The target is the CRISPR-associated endonuclease Cas1, from the Terrabacteria group.

Target sequence: MRDSTAECGTTTVWVGDQGVRYYAHGRGLTTSSHLLEAQARASSNRNERLEVARRMYTKRFAGESVDAFTMQQLRGREGVRMARIYRSLSARYGVAWGGRSYDADDFSRSDPINAAISSANAALYGLVHSVIVALGCSPGLGIVHNGNSRAFVFDIADLYKADVFLPIAFEAVAETTADLFGEVRRRMRDRMKRQKLISQIVHDIQEVLGVEPELEASVVSLWDYQQGKVSAGTNWGSSWPS

Starting minibinder: MSKLYPQIVLRIVKQMTINFLGDAAHRQLDFLDPDDPDLTYEQVNKEFKRLFGEENSIEFYFE

Co-folded model of the target and the binder:
């Protein structure tokens, strides 16, 4: 160990699972290994897979307990929830909804709402895939989905379906007279920015896999270490009462 | 209030560049090392603006 700052404080910056301040230099890399290991365990162990799935569904069923549900019950409940959401969006935006249907080879041959949903999905999948790979996880090691090279991409993207991209697709169809796909892409980009979606995806992956949020820091502990001081000249660590 | 390490932000930006802008754009980021313990947000933000538009910034997407 050659980090001279490793022992500098009485705060909890250096304790706990995240390590002390000198660990921050490499914790992103170490945490990436922990995330892949957690993912692999959950994808291959039935009980751990169900625990992760329950955490994923908890985020969708806010305020509802899922602790006693089986995987089949979770999937069935999600189906009912999604049917209600589609009906609600159809009514809200005045866009007829007859069910999910699309031409996988050519979105333009689908009805407009199914085409818009497919376009929004593609944008979200690209972003989620980027984050998964950047975190050192496998896009193919799914928890709820399986048998697909992007199974985990679908698992994570599903966390945002109802709140982020379905409303965007329905609104775009209701308001757009030309270039529907361009409009969907622009709205998805703006929502990603407005909602801070990238950071939320990083947080959610760590949380569902049951790994401490070591890639995220309180402003006090990890910003001080990573920057030597916060990049804007703020020393959050020294301003906290001890 | 949680913020990502600059190293993670750079890794994400590199993958976004591949997925949305292609390999040629991604190679323009090869000089930035996501394992560099001295990497700063300013270094990443400069390249992010160059690739995704001067009106954009890391603060808009990651904070």

All structures and changes in binding here come from computation, not measurement.

## Step 1: Position 63

What does Glu63Leu, at the binder's C-terminus, do to the starting design?

Prediction: Predicted affinity rises sharply. Both side chains only graze the target's Lys196 and Ser199, so although a negative charge goes and the binder shifts, the contacts do not explain the gain. This variant becomes the working design.

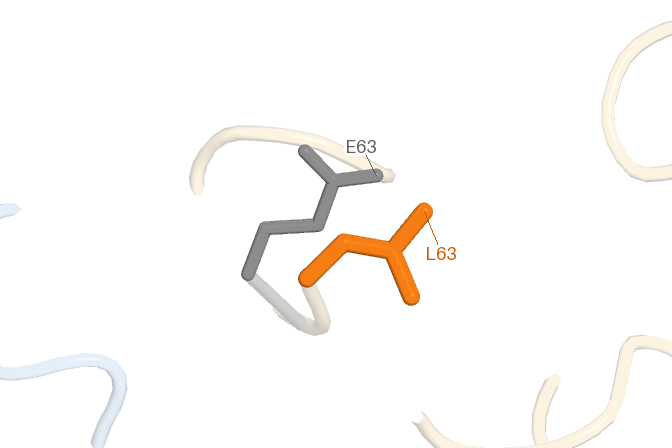
Glu63Leu, with the old side chain gray and the new one orange; target residues, blue in the close-ups, are too distant to appear here. The close-ups each come from a single predicted structure, whose polar contacts are dashed; only those that persist from model to model count as bonds in the text.

## Step 2: Position 19

How does Asn19Val, in the binder's first helix, fare?

Prediction: The variant is a poorer predicted binder. Asn19 hydrogen-bonds to the target's His129 and Ser130 and lies against Trp236, sharing a backbone hydrogen bond with it. Valine only rests against the target's Gly126. Losing the polar amide probably outweighs a new hydrogen bond from binder Asn56 to target Lys193. Asn19 stays.

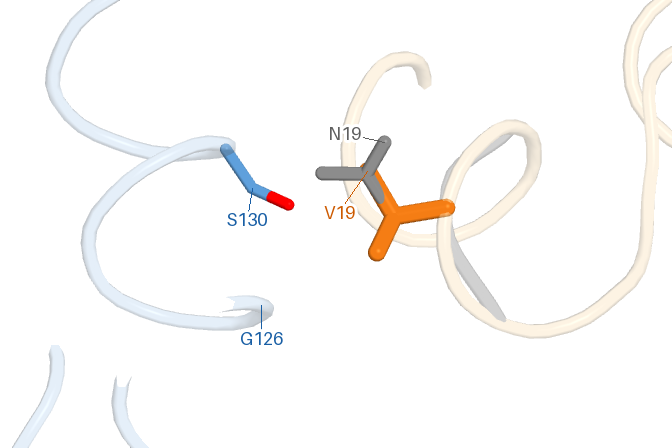
Asn19Val beside the target's Gly126 and Ser130.

## Step 3: Position 60

What follows from Phe60Asp in the binder's fourth helix?

Prediction: The swap is predicted to improve binding. Aspartate keeps phenylalanine's contact with the target's Lys193 and adds a backbone hydrogen bond to Lys196. A negative charge plausibly suits these lysines better than an aromatic ring does. Asp60 joins the working design.

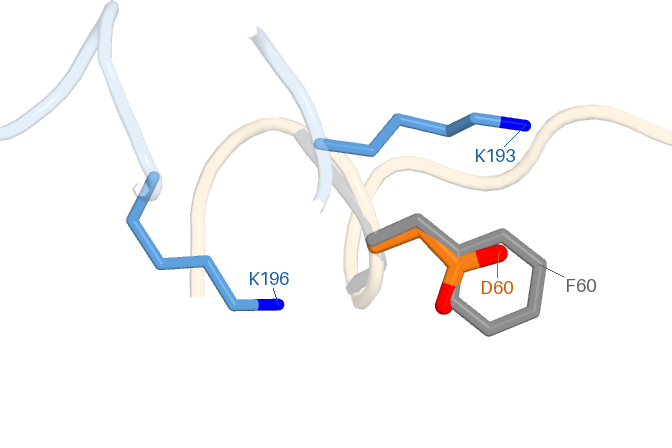
Phe60Asp with the target's Lys193 and Lys196.

## Step 4: Position 51

How does Leu51Phe, in the binder's third helix, compare with the working design?

Prediction: Predicted binding is essentially unchanged. Neither hydrophobic residue holds a contact with the target, and a new one between binder Ile12 and target Val131 brings no evident benefit. Leu51 stays.

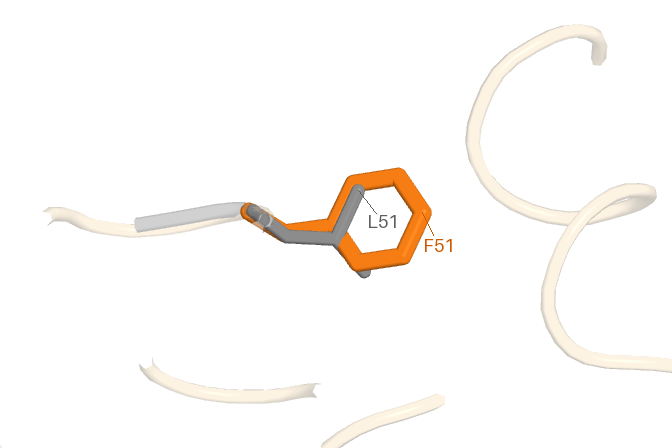
Leu51Phe, with no target residue close enough to draw.

## Step 5: Position 62

What is the effect of Phe62Thr in the binder's fourth helix?

Prediction: Predicted affinity holds about level. Both residues lie against the target's Ile198 and make a backbone hydrogen bond to Ser199, suggesting that the ring is dispensable. Other contacts come and go: binder Ile8, for example, trades target Leu215 for Leu135. Phe62 is retained.

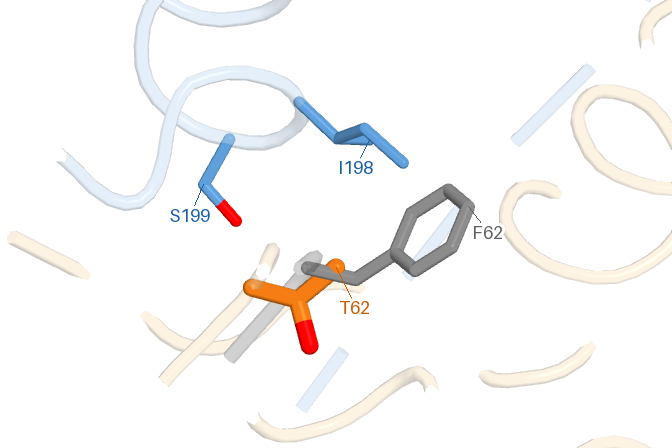
Phe62Thr beside the target's Ile198 and Ser199.

## Step 6: Position 31

What happens when Phe31Tyr adds a hydroxyl to a binder loop?

Prediction: Predicted binding stays much the same. Neither ring engages the target steadily, and binder Ile8 leaves target Leu215 at no apparent cost. The swap is set aside.

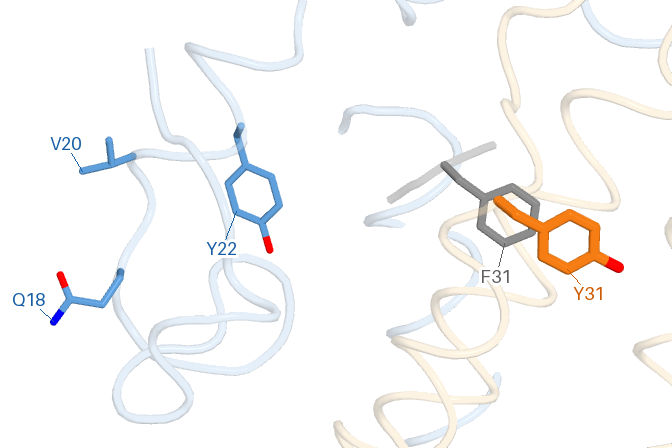
Phe31Tyr with the target's Gln18, Val20 and Tyr22.

## Step 7: Position 28

How does Gln28Glu, in the binder's second helix, affect binding?

Prediction: The variant is about as good a predicted binder as the working design. Neither residue has a lasting target contact, which may be why the added charge matters little. Gln28 stays.

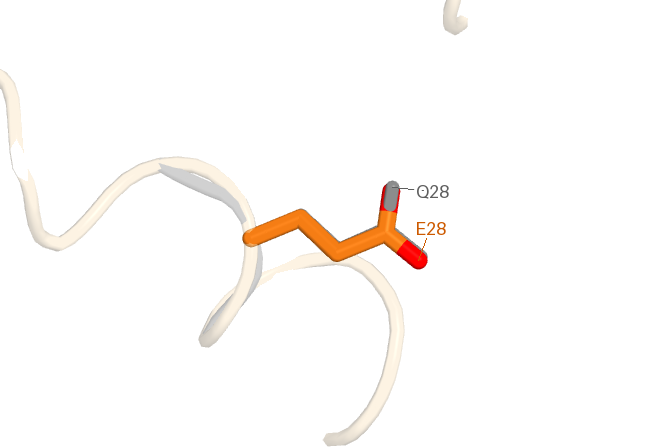
Gln28Glu, with no target residue near enough to show.

## Step 8: Position 4

What does Leu4Tyr do in the binder's N-terminal loop?

Prediction: Predicted affinity falls steeply. Tyrosine keeps leucine's contacts with the target's Ser199 and Val202 and adds a hydrogen bond to the Ser199 backbone. However, the binder's neighbouring Tyr5 loses target Leu215 and Glu216. The bulky ring may displace the loop, costing more than new hydrogen bonding repays. Leu4 stays.

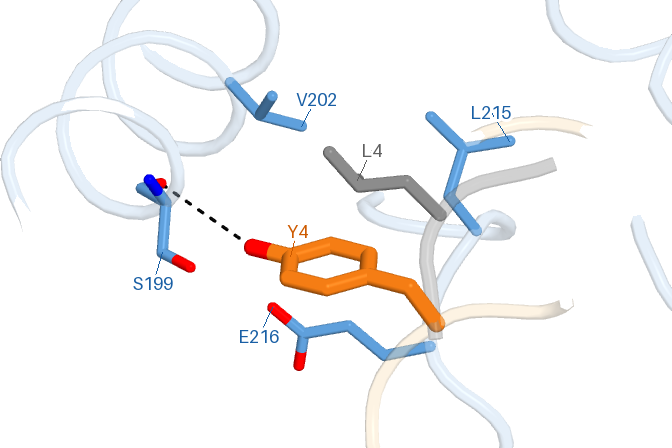
Leu4Tyr among the target's Ser199, Val202, Leu215 and Glu216.

## Step 9: Position 33

How does the binder respond to Asp33Leu in one of its loops?

Prediction: The swap is predicted to impair binding severely. Aspartate only brushes the target's Tyr22, and leucine has no stable contact. Elsewhere, binder Leu4 and Ile8 lose target Ser199 and Leu215, respectively, while other contacts form. A greasy side chain may unsettle this loop, but the local contacts cannot explain so large a drop. Asp33 stays.

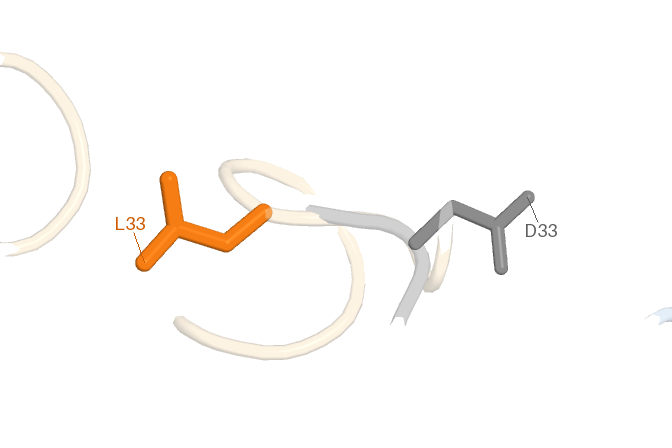
Asp33Leu, with no target residue within drawing distance.

## Step 10: Position 52

What comes of Phe52Ile in the binder's third helix?

Prediction: Predicted binding is reduced. Neither residue touches the target consistently, yet binder Ser2 and Tyr5 lose target Glu216, and binder Lys3 loses its backbone hydrogen bond with target Ala217. The smaller, branched side chain may alter the binder's own packing and so move its N-terminal loop. Phe52 is retained.

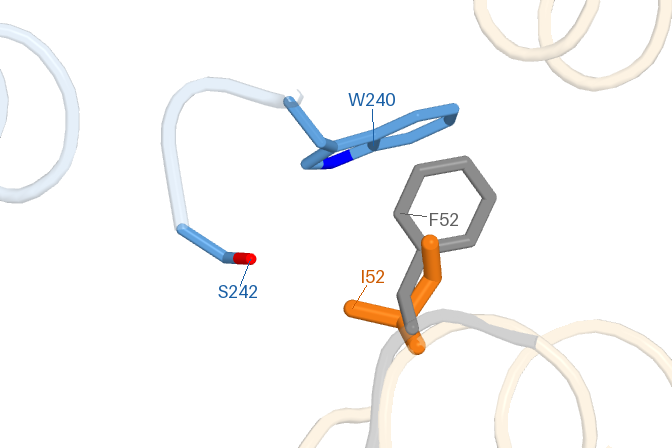
Phe52Ile with the target's Trp240 and Ser242.

## Step 11: Position 33 again

Back in the binder's loop, what does Asp33His do?

Prediction: Predicted affinity hardly moves. Like leucine, histidine gives up the negative charge and the faint contact with target Tyr22, so neither loss alone explains step 9. The position may simply prefer a polar residue. The working design keeps Asp33.

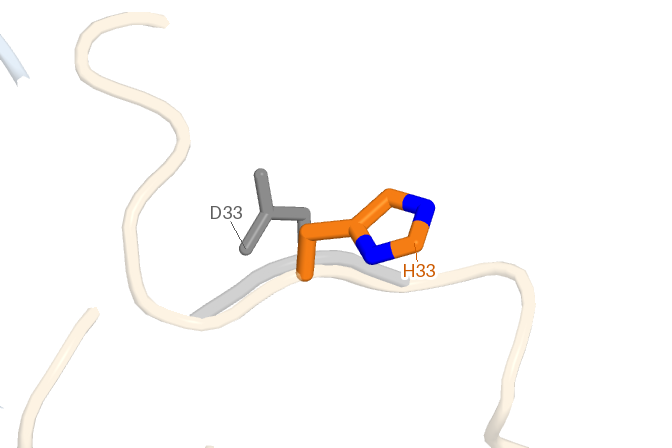
Asp33His, with no target residue close enough to appear.

## Step 12: Position 1

How does Met1Ile, at the binder's N-terminus, fare?

Prediction: This is a poorer predicted binder. Methionine skims the target's Val219, whereas isoleucine finds no regular partner. So faint a contact leaves the cause uncertain. Met1 stays.

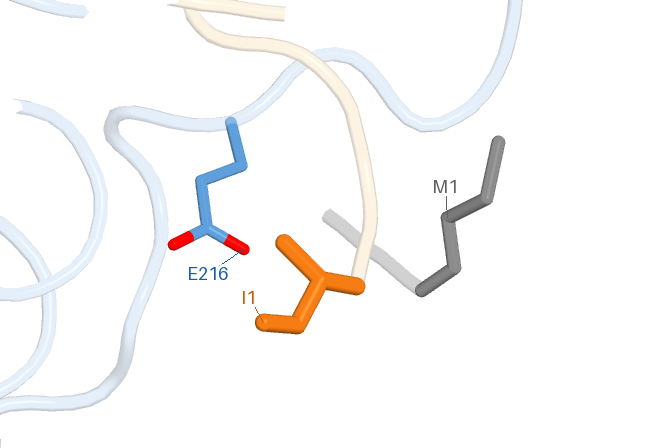
Met1Ile near the target's Glu216.

## Step 13: Position 27

What follows from Arg27Val in the binder's second helix?

Prediction: Predicted affinity falls. Neither residue maintains a target contact, but the binder's N-terminal end rearranges. Its Met1 meets target Ser199 and His203, while its Ser2, Lys3 and Ile8 lose target Glu216, Ala217 and Leu215, respectively. Valine is a weaker helix former and may act through the binder's fold. Arg27 stays.

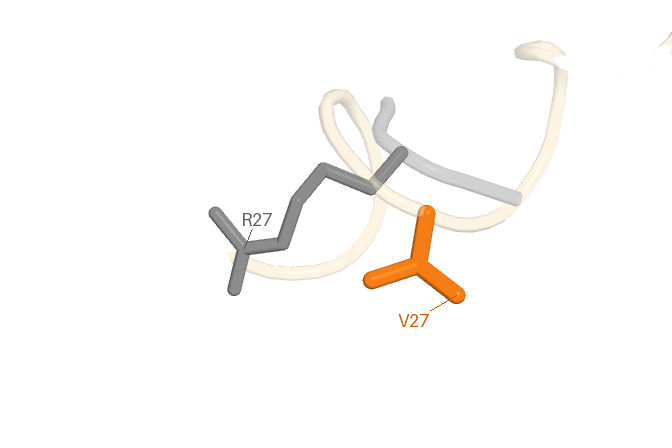
Arg27Val, with no target residue near enough to draw.

## Step 14: Position 18

What is the effect of Ile18Lys in the binder's first helix?

Prediction: Predicted binding is improved. Neither residue has a persistent target contact, and binder Tyr61 loses target Ile198, so the contacts leave the gain unexplained. Lysine, charged and comfortable in helices, may suit the binder itself better. Lys18 enters the working design.

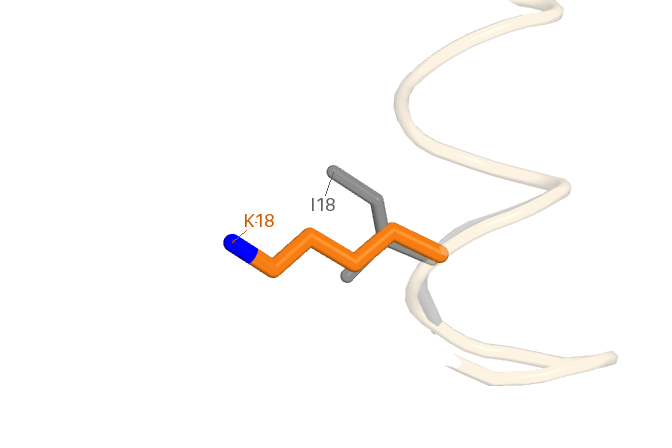
Ile18Lys, with the target too distant to be drawn.

## Step 15: Position 12

How does Ile12Gln, also in the binder's first helix, fare?

Prediction: The swap is predicted to impair binding greatly. Ile12 nestles against the target's Ala134 and Ile198. The variant cannot be placed reliably on the target, so its contacts are unknown, but a polar amide probably suits this hydrophobic patch poorly. Ile12 stays.

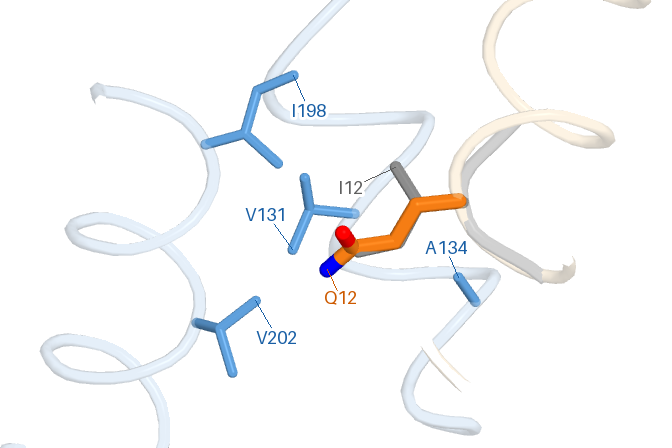
Ile12Gln laid onto the working design's pose, with the target's Val131, Ala134, Ile198 and Val202.

## What this target wants

The best design of the series carries Glu63Leu, Phe60Asp and Ile18Lys. It is a far better predicted binder than the start, with a confidently modelled interface.

Final sequence: MSKLYPQIVLRIVKQMTKNFLGDAAHRQLDFLDPDDPDLTYEQVNKEFKRLFGEENSIEDYFL

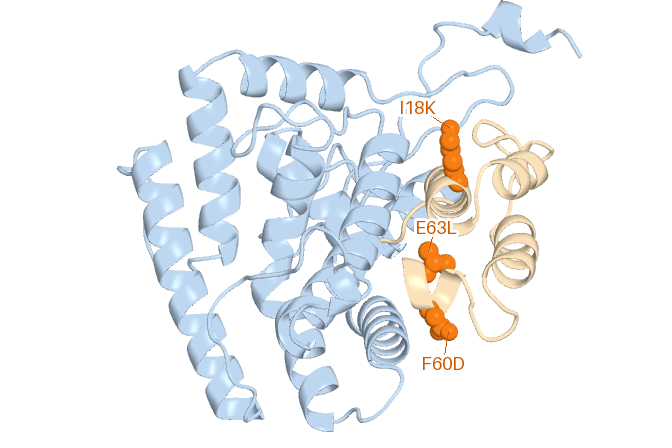
The whole final complex, with the target pale blue, the binder pale orange and side chains that differ from the start as orange spheres.

The predictions favor a first helix that matches the target's mixed surface. The binder's hydrophobic Ile12, Met16 and Phe20 together cover target Gly126, Leu127, Ala134 and Ile198, while its polar Asn19 hydrogen-bonds to target His129, Ser130 and the Gly126 backbone. Of these positions, only 12 and 19 are tested by swaps.

Beyond that helix, the predictions favor leucine over tyrosine at binder position 4, against target Ser199 and Val202, and aspartate at 60, beside target Lys193 and Lys196. Binder position 62 keeps its backbone hydrogen bond with either phenylalanine or threonine. Leucine at 63 and lysine at 18 are favored despite little or no target contact.

At the interface, the predictions argue against a polar amide at binder position 12, a bulky ring at 4 and the loss of hydrogen bonding at 19. They also disfavor leucine at 33, valine at 27 and isoleucine at 1 or 52, so a residue without a firm target contact is not necessarily free to change.